The surface this binder covered, on an arthropod homolog of the Ragulator complex protein LAMTOR2, comprised an exposed strand edge, a largely hydrophobic helix beside it and the loop between them, with another helix flanking the sheet. The binder was an 82-residue minibinder.

The target sequence: MLRPKTLTQILNQANTSGISATLLFNKDGRLLAYSGYGDKDVRMIAAIASGIWASYSNYGRTHMASSQLSSIYIEAEHGMAMISAVADVLLCLYSRDSSDKVNIGQMKQKMKALIEHLENPLSQLSGI

The starting binder: MEVEEEEEEEREERREVVRRLREEAERVPVRVSDKELRKLLEIVEPLSSRYGIRILIIFLEFDGQRVVLIDPSAELRRRRRR

Backbone model:
Amino acid sequence: MLRPKTLTQILNQANTSGISATLLFNKDGRLLAYSGYGDKDVRMIAAIASGIWASYSNYGRTHMASSQLSSIYIEAEHGMAMISAVADVLLCLYSRDSSDKVNIGQMKQKMKALIEHLENPLSQLSGI
Amino acid sequence: MEVEEEEEEEREERREVVRRLREEAERVPVRVSDKELRKLLEIVEPLSSRYGIRILIIFLEFDGQRVVLIDPSAELRRRRRR
Repeated sequence: MLRPKTLTQILNQANTSGISATLLFNKDGRLLAYSGYGDKDVRMIAAIASGIWASYSNYGRTHMASSQLSSIYIEAEHGMAMISAVADVLLCLYSRDSSDKVNIGQMKQKMKALIEHLENPLSQLSGI
Repeated sequence: MEVEEEEEEEREERREVVRRLREEAERVPVRVSDKELRKLLEIVEPLSSRYGIRILIIFLEFDGQRVVLIDPSAELRRRRRR
């Protein structure tokens, strides 16, 4: 069973090697759990990430034969983020000023590991 | 002098990140039409404006298809000039 402290500890394990924050949020942008940064900053990241996800997810559904979006990686001027679906929610790894040794391959590996840990517990919460 | 050198090092590091992402994208063929690619590029403008961010790269995965948009604002401007 996922208790709040256990979920936060799992998310915190990804905050290594230049990852600044790990966020779990619903597709509306409502933050469910996070590790790293302060509450104000992560709520803003979740809102932005969910907005970007919605734009491309809607495009795939309506214009690419109902193609399902599985992940987004974004490099912006001041940071990078990777967003992926897990169960029926979204998981985001965020790195501010990513000149330090983080690349898309490392973020993908961390994301894959988190999804493997979280998929079943999160599915049980939403499905039950 | 120190500020100028630090700024150039930051730009060089960002160019290296973009180069690595382009190389990673080239390992997976893109299978979207040119019309679909243009539309995916057009999504960037309102996102950048709404959130006040400058997006340098977006890497998208749909059902095993991968699309890379590199410097999407510049690419969209090039396509609109024709």

Every structure and outcome here was computed, with no assay behind it.

At the start, the binder's first strand paired with the target's strand from S70 to E75. Its second helix lay along target I48, I52, S55, Y56 and Y59, and its first helix touched target I104. Each candidate carried substitutions in the binder and was compared with the template, meaning the best design so far.

With E13R+I57A+F59V+F62Y, predicted affinity rose. Binder position 62, at the end of the first strand, still lay against target G60, M64, S67 and L69, but tyrosine traded packing on target Y56 for a hydrogen bond to its backbone. The smaller A57 and V59 preserved the strand pairing while giving up packing on target E75 and I104, respectively, and R13 made no lasting contact. The new hydrogen bond may have helped, though its effect was not isolated. This candidate became the template.

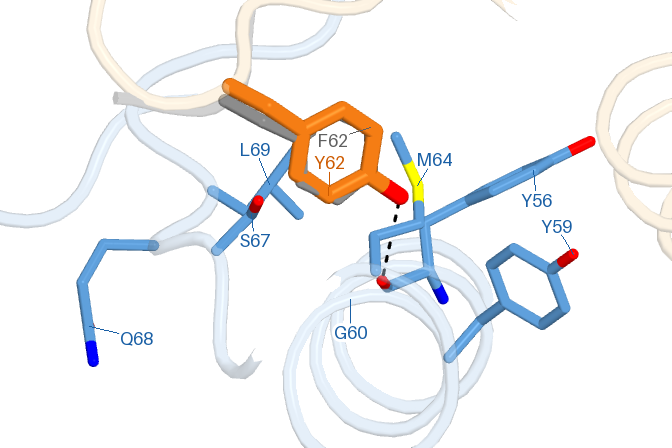
F62Y near target Y56, G60, M64 and L69, with the old side chain gray, the new one orange and target residues blue. Throughout, dashed lines are the polar contacts of just the one model drawn; the text goes by what most predictions agree on, which may be fewer bonds.

What E36Y+V59I produced in the model was essentially unaltered binding. In the binder's second helix, Y36 settled against target Y59, H63 and M64, which glutamate had only grazed, and hydrogen-bonded to the H63 backbone. Binder I59 met target Y73 just as valine had. The extra contacts brought no evident benefit, and the template stayed.

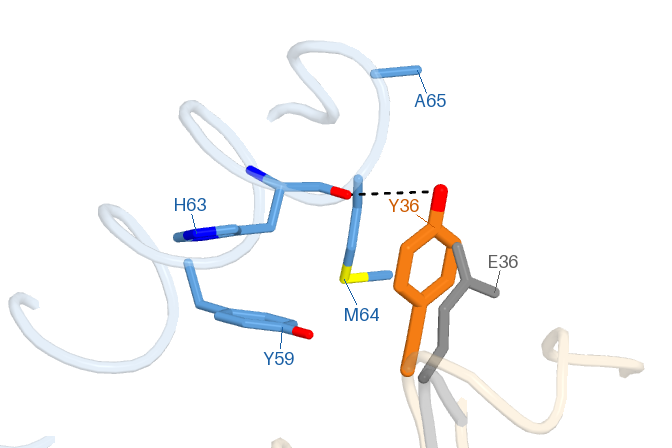
E36Y beside target Y59, H63 and M64.

The E61I+Y62N candidate lost predicted affinity. In the template, binder E61 hydrogen-bonded to target S71 and formed a salt bridge with K108. Isoleucine could do neither, although the backbone pairing survived. The short N62 retained only target M64 from the ring's contacts. Either loss could have mattered.

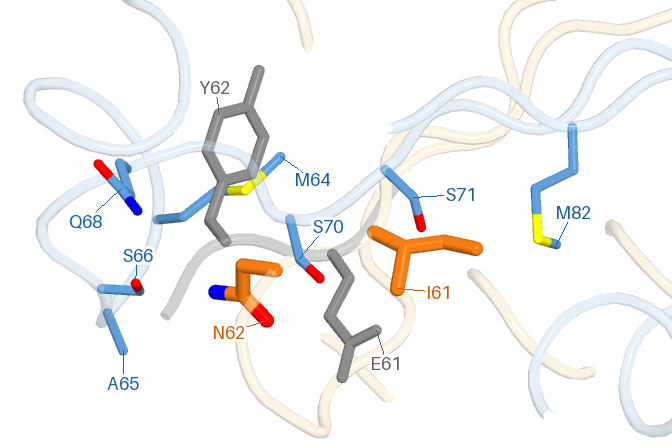
E61I+Y62N near target M64, Q68, S70 and S71.

Introduced into the template, I43E+V44H+L60A+Y62W produced a large loss in computed binding. Binder W62 spread over more of the target, and H44 hydrogen-bonded to target Y56. However, E43 gave up isoleucine's packing on target Y56 and Y59, and A60 no longer reached target I72. Putting a charge in this hydrophobic seam while shrinking a nearby leucine probably outweighed the additions.

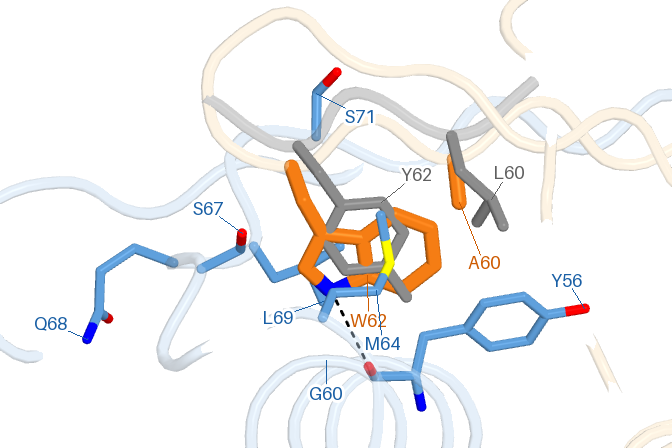
L60A+Y62W near target Y56, G60, M64 and L69.

When the binder carried I43V+I58L, its predicted affinity held steady. V43 lay against target S55 and Y56 instead of Y56 and Y59, while L58, on the pairing strand, kept target Y56 and added I74. The seam apparently tolerated these modest exchanges among aliphatic side chains. Neither was carried forward.

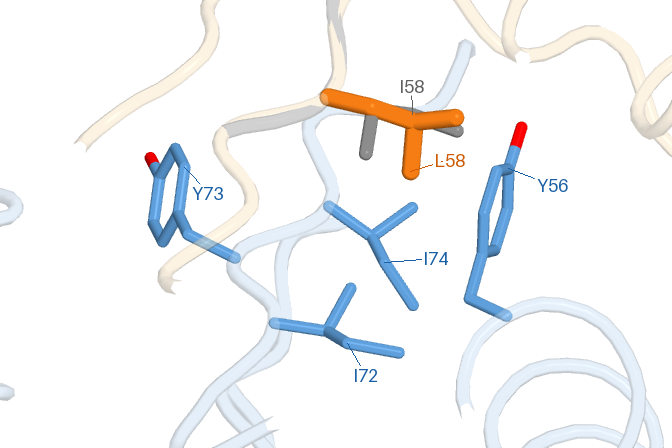
I58L with target Y56, I72, Y73 and I74.

What L21V+L40D produced was weaker predicted binding. Binder L40, in the second helix, had rested on target Y56 and Y59, with its backbone hydrogen-bonded to Y56. Aspartate made a hydrogen bond to Y59 but lost Y56 altogether, suggesting that a short, charged group suited this aromatic patch poorly. In the first helix, V21 exchanged faint contacts with target Y73 and I104 for packing on E75.

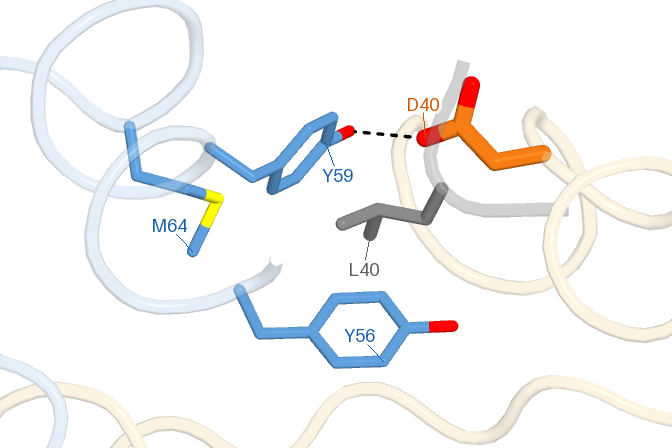
L40D beside target Y56, Y59 and M64.

The L21M+Y62V candidate lost affinity in the prediction. Binder M21 made closer contact with target Y73, but V62 kept only target M64 and S67, losing G60, L69 and the hydrogen bond to the Y56 backbone. The binder's second helix also loosened its hold on target Y56 and Y59. Valine was probably too short to stand in for the ring.

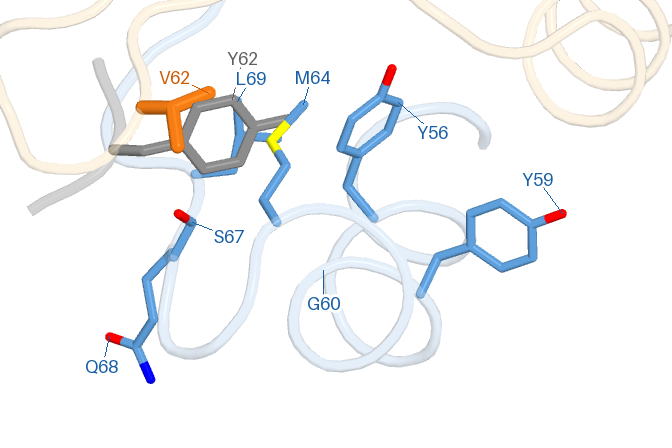
Y62V near target Y56, G60, M64, S67 and L69.

Placed in the template, E61F+Y62S produced a steep fall in predicted binding. No reliable bound arrangement emerged, so the new contacts could not be read. The substitutions removed both the carboxylate that had met target S71 and K108 and the ring that had lain against G60 and M64, plausibly unfastening this end of the binder's strand.

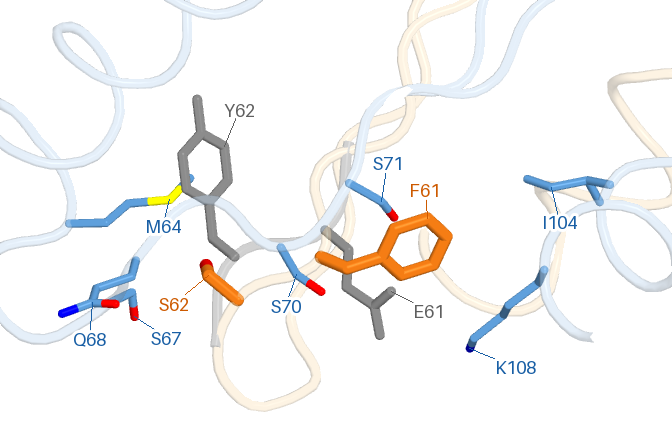
E61F+Y62S with target M64, S67, S70, S71 and K108.

With L21Y+L40I+Y51V+D63Y, expected affinity fell sharply. Binder Y21 gained hydrogen bonds to target Y73 and E75. Against that, I40 lost the backbone hydrogen bond to target Y56, and V51 scarcely reached target I48, which tyrosine had covered. In the binder's loop, Y63 lacked aspartate's side-chain hydrogen bond to the target Q68 backbone. The losses were too scattered to blame on one substitution.

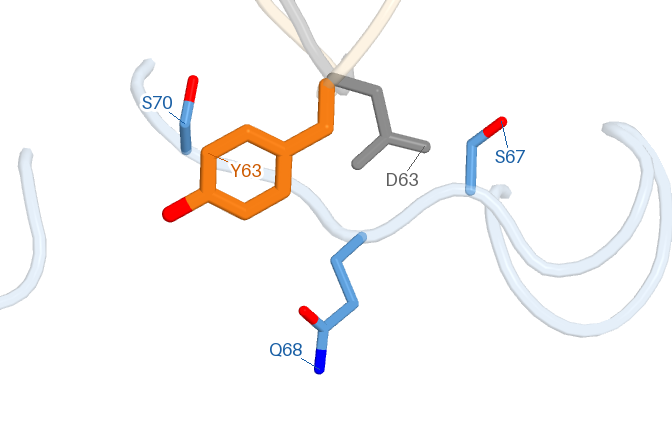
D63Y beside target S67, Q68 and S70.

What E36K+I55V+A57E+V59I produced was much weaker modelled binding. The binder shifted, with K36 now reaching target Y56, Y59 and the S55 backbone, while binder L40 lost its hydrogen bond to Y56. V55 and I59 kept their partners, target I74 and Y73. Binder E57 remained paired with target E75, so repulsion between the acids was possible, but the contacts did not establish a cause.

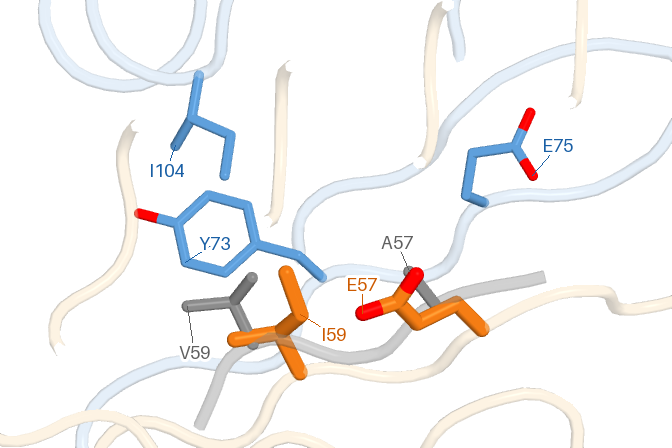
A57E+V59I near target Y73, E75 and I104.

The V59A+E61K candidate lost a great deal of predicted affinity. Binder A59 was too small to lean on target Y73, and K61 put a positive charge near target K108, where glutamate had formed a salt bridge. Both kept their backbone pairing, yet the binder moved. Backbone hydrogen bonds alone seemed insufficient to hold it in place.

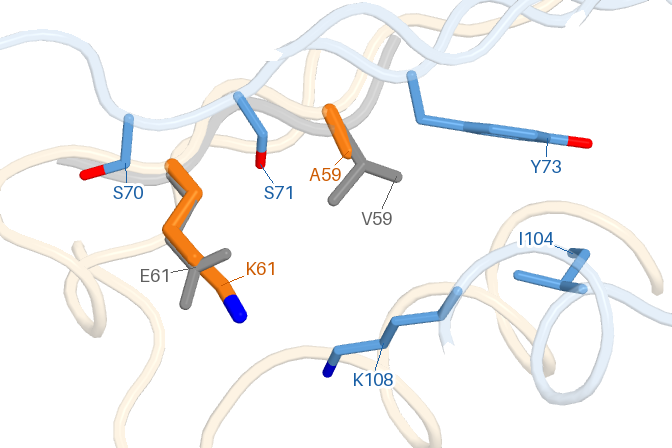
V59A+E61K near target S70, S71, Y73 and K108.

Introduced into the template, E24A+V44S produced a gain in predicted binding. Neither residue at binder position 24, in the first helix, touched the target consistently, and S44, in the second, only brushed target I52 and Y56. Elsewhere, binder L40 picked up target M64, while binder I55 let go of target I74. These small changes did not clearly explain the gain. This candidate became the template.

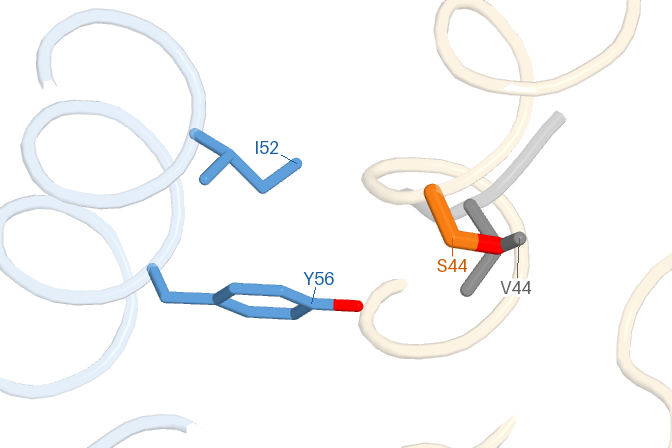
V44S beside target I52 and Y56.

When the binder carried E36I+L60F+E61N+Y62L, its computed affinity dropped steeply. The strand slipped: F60 left target Y56 and I72 for the site binder Y62 had occupied, against G60, M64 and L69. N61 paired with target Q68 instead of S70 and S71, L62 moved out to target S66 and S67, and I36 lost target Y59. The new ring may have competed for the aromatic site and pulled the strand out of register.

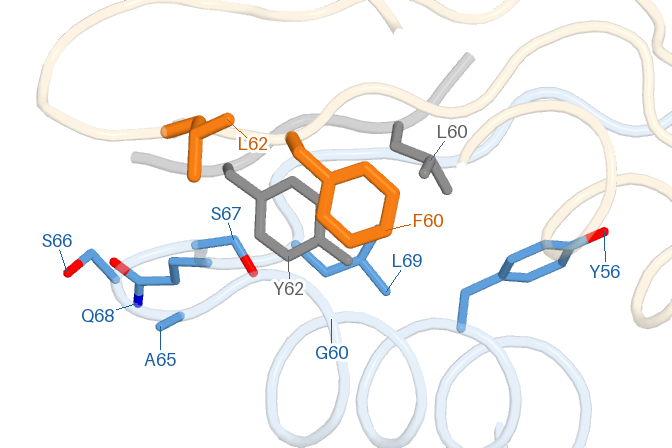
L60F+Y62L near target Y56, G60, S67 and L69, with the old binder laid onto the new pose.

What I43E+L60H+Y62F+D63E produced was far weaker predicted binding, with no trustworthy placement of the binder. E43 and H60 put polar groups where aliphatic side chains had met target Y56. F62 lacked the hydroxyl that had bonded to that residue's backbone, and E63 lengthened the side chain facing target Q68. Disruption of the hydrophobic seam was a reasonable, if unproven, explanation.

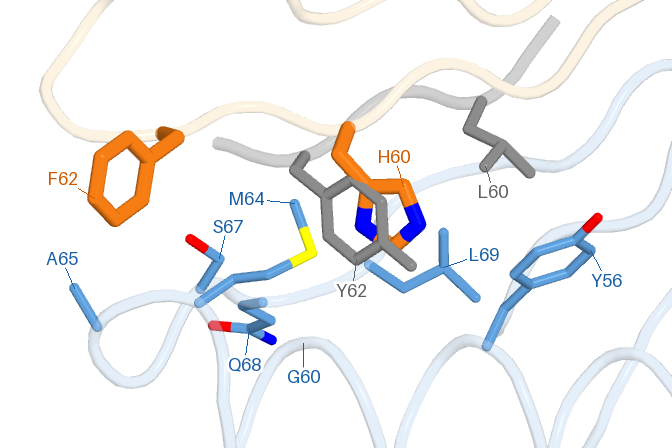
L60H+Y62F near target Y56, G60, M64 and L69, with the variant laid onto the earlier design's pose.

The A25Y+E26G candidate gained predicted affinity. At the end of the binder's first helix, where alanine had made no stable contact, Y25 lay against target Y73, I104 and K108. Binder R20 also engaged target E75, V102 and I104, although binder E61 lost its hydrogen bond to target S71. The ring probably filled unused space, while G26, which stayed off the target, may have let the adjoining loop adjust. This candidate became the template.

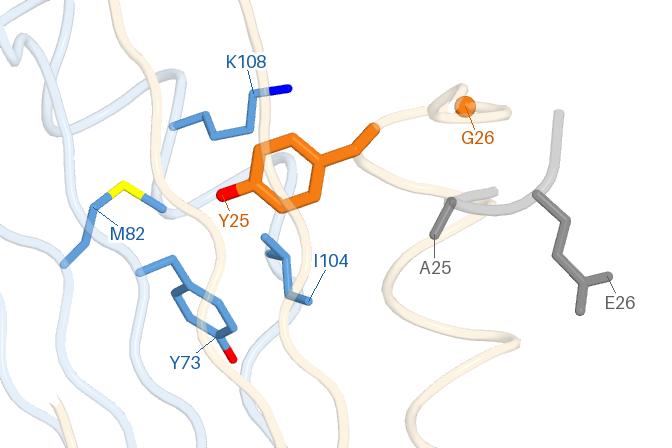
A25Y+E26G near target Y73, M82, I104 and K108, with the old binder laid onto the new pose.

Placed in that template, L40I+D63E produced a loss in modelled binding. Binder I40 kept target Y59 but lost Y56 and M64. E63 preserved the backbone pairing with target Q68 but not the side-chain hydrogen bond. Both substitutions conserved chemistry, so branching and length appeared to matter at one or both sites.

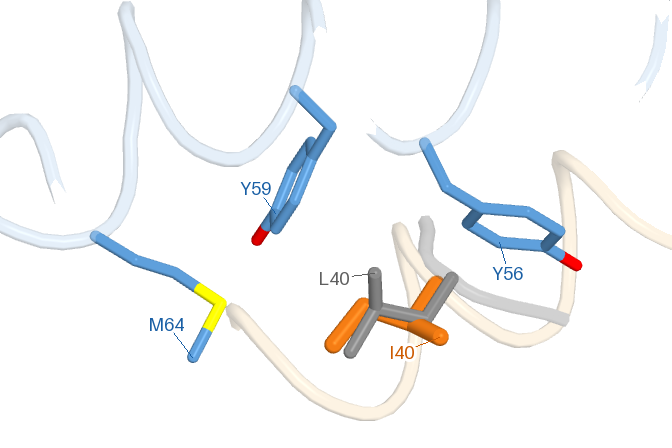
L40I beside target Y56, Y59 and M64.

With L40I+V67P, predicted affinity fell a long way. Binder I40 this time touched only target Y56, again without the backbone hydrogen bond. Position 67, in the binder's second strand, stayed clear of the target, but proline lacks an amide hydrogen and may have distorted the binder's sheet. Binder D63 also lost its side-chain bond to target Q68.

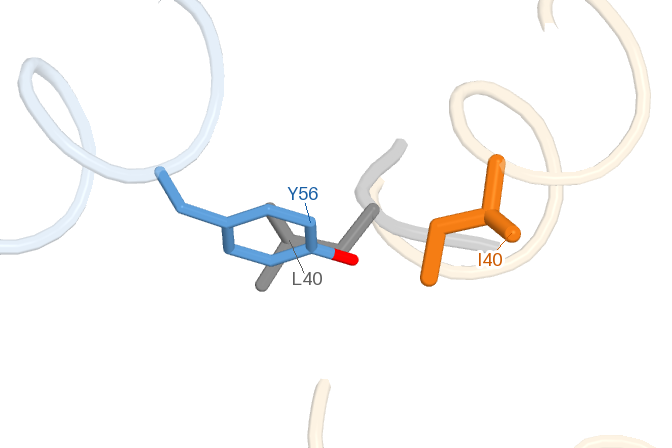
L40I beside target Y56, with the old binder laid onto the new pose.

What V17I+R22V produced was essentially unchanged predicted binding. In the binder's first helix, V17 had only skimmed target E75 and I17 made no lasting contact, while position 22 stayed off the target throughout. These positions apparently contributed little, and the template stood.

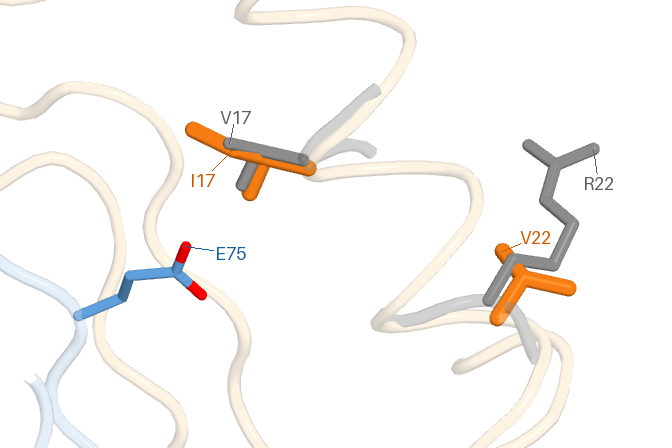
V17I+R22V with target E75.

The best design overall was therefore the A25Y+E26G candidate, carrying E13R+E24A+A25Y+E26G+V44S+I57A+F59V+F62Y relative to the start. It was predicted to bind far better than the starting binder, with a confidently modelled interface.

Its sequence: MEVEEEEEEERERRREVVRRLREAYGRVPVRVSDKELRKLLEISEPLSSRYGIRILAIVLEYDGQRVVLIDPSAELRRRRRR

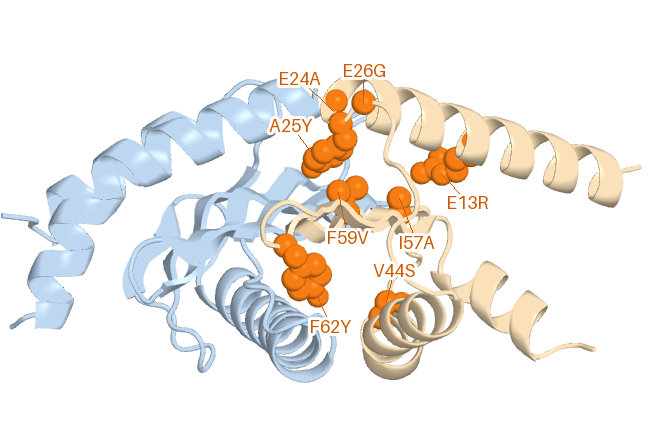
The final complex, with the target pale blue, the binder pale orange and the side chains that differ from the start as orange spheres.

So what did this target want? Substitutions always came in groups, making each preference an inference, but the predictions favored a binder strand held in register along target S70 to E75. On that strand they favored valine or isoleucine at 59 against target Y73, leucine at 60 against Y56 and I72, glutamate at 61 beside S70 and S71, and tyrosine at 62, covering G60, M64 and L69 and bonding to the Y56 backbone. The short aspartate at binder 63 suited target Q68.

Around target Y56 and Y59, the predictions favored leucine at binder 40 and a branched aliphatic residue at 43, with binder L47 and Y51 continuing the seam over target I52 and I48. Across the sheet, they favored tyrosine at binder 25 against target Y73, I104 and K108, supported by binder R20 at target E75.

The things to avoid, on these predictions, were acids at binder 40 or 43, positive charge at 61 near target K108, proline in the second strand, and replacing L40, L60, E61, Y62 or D63, since every candidate that did so fared worse.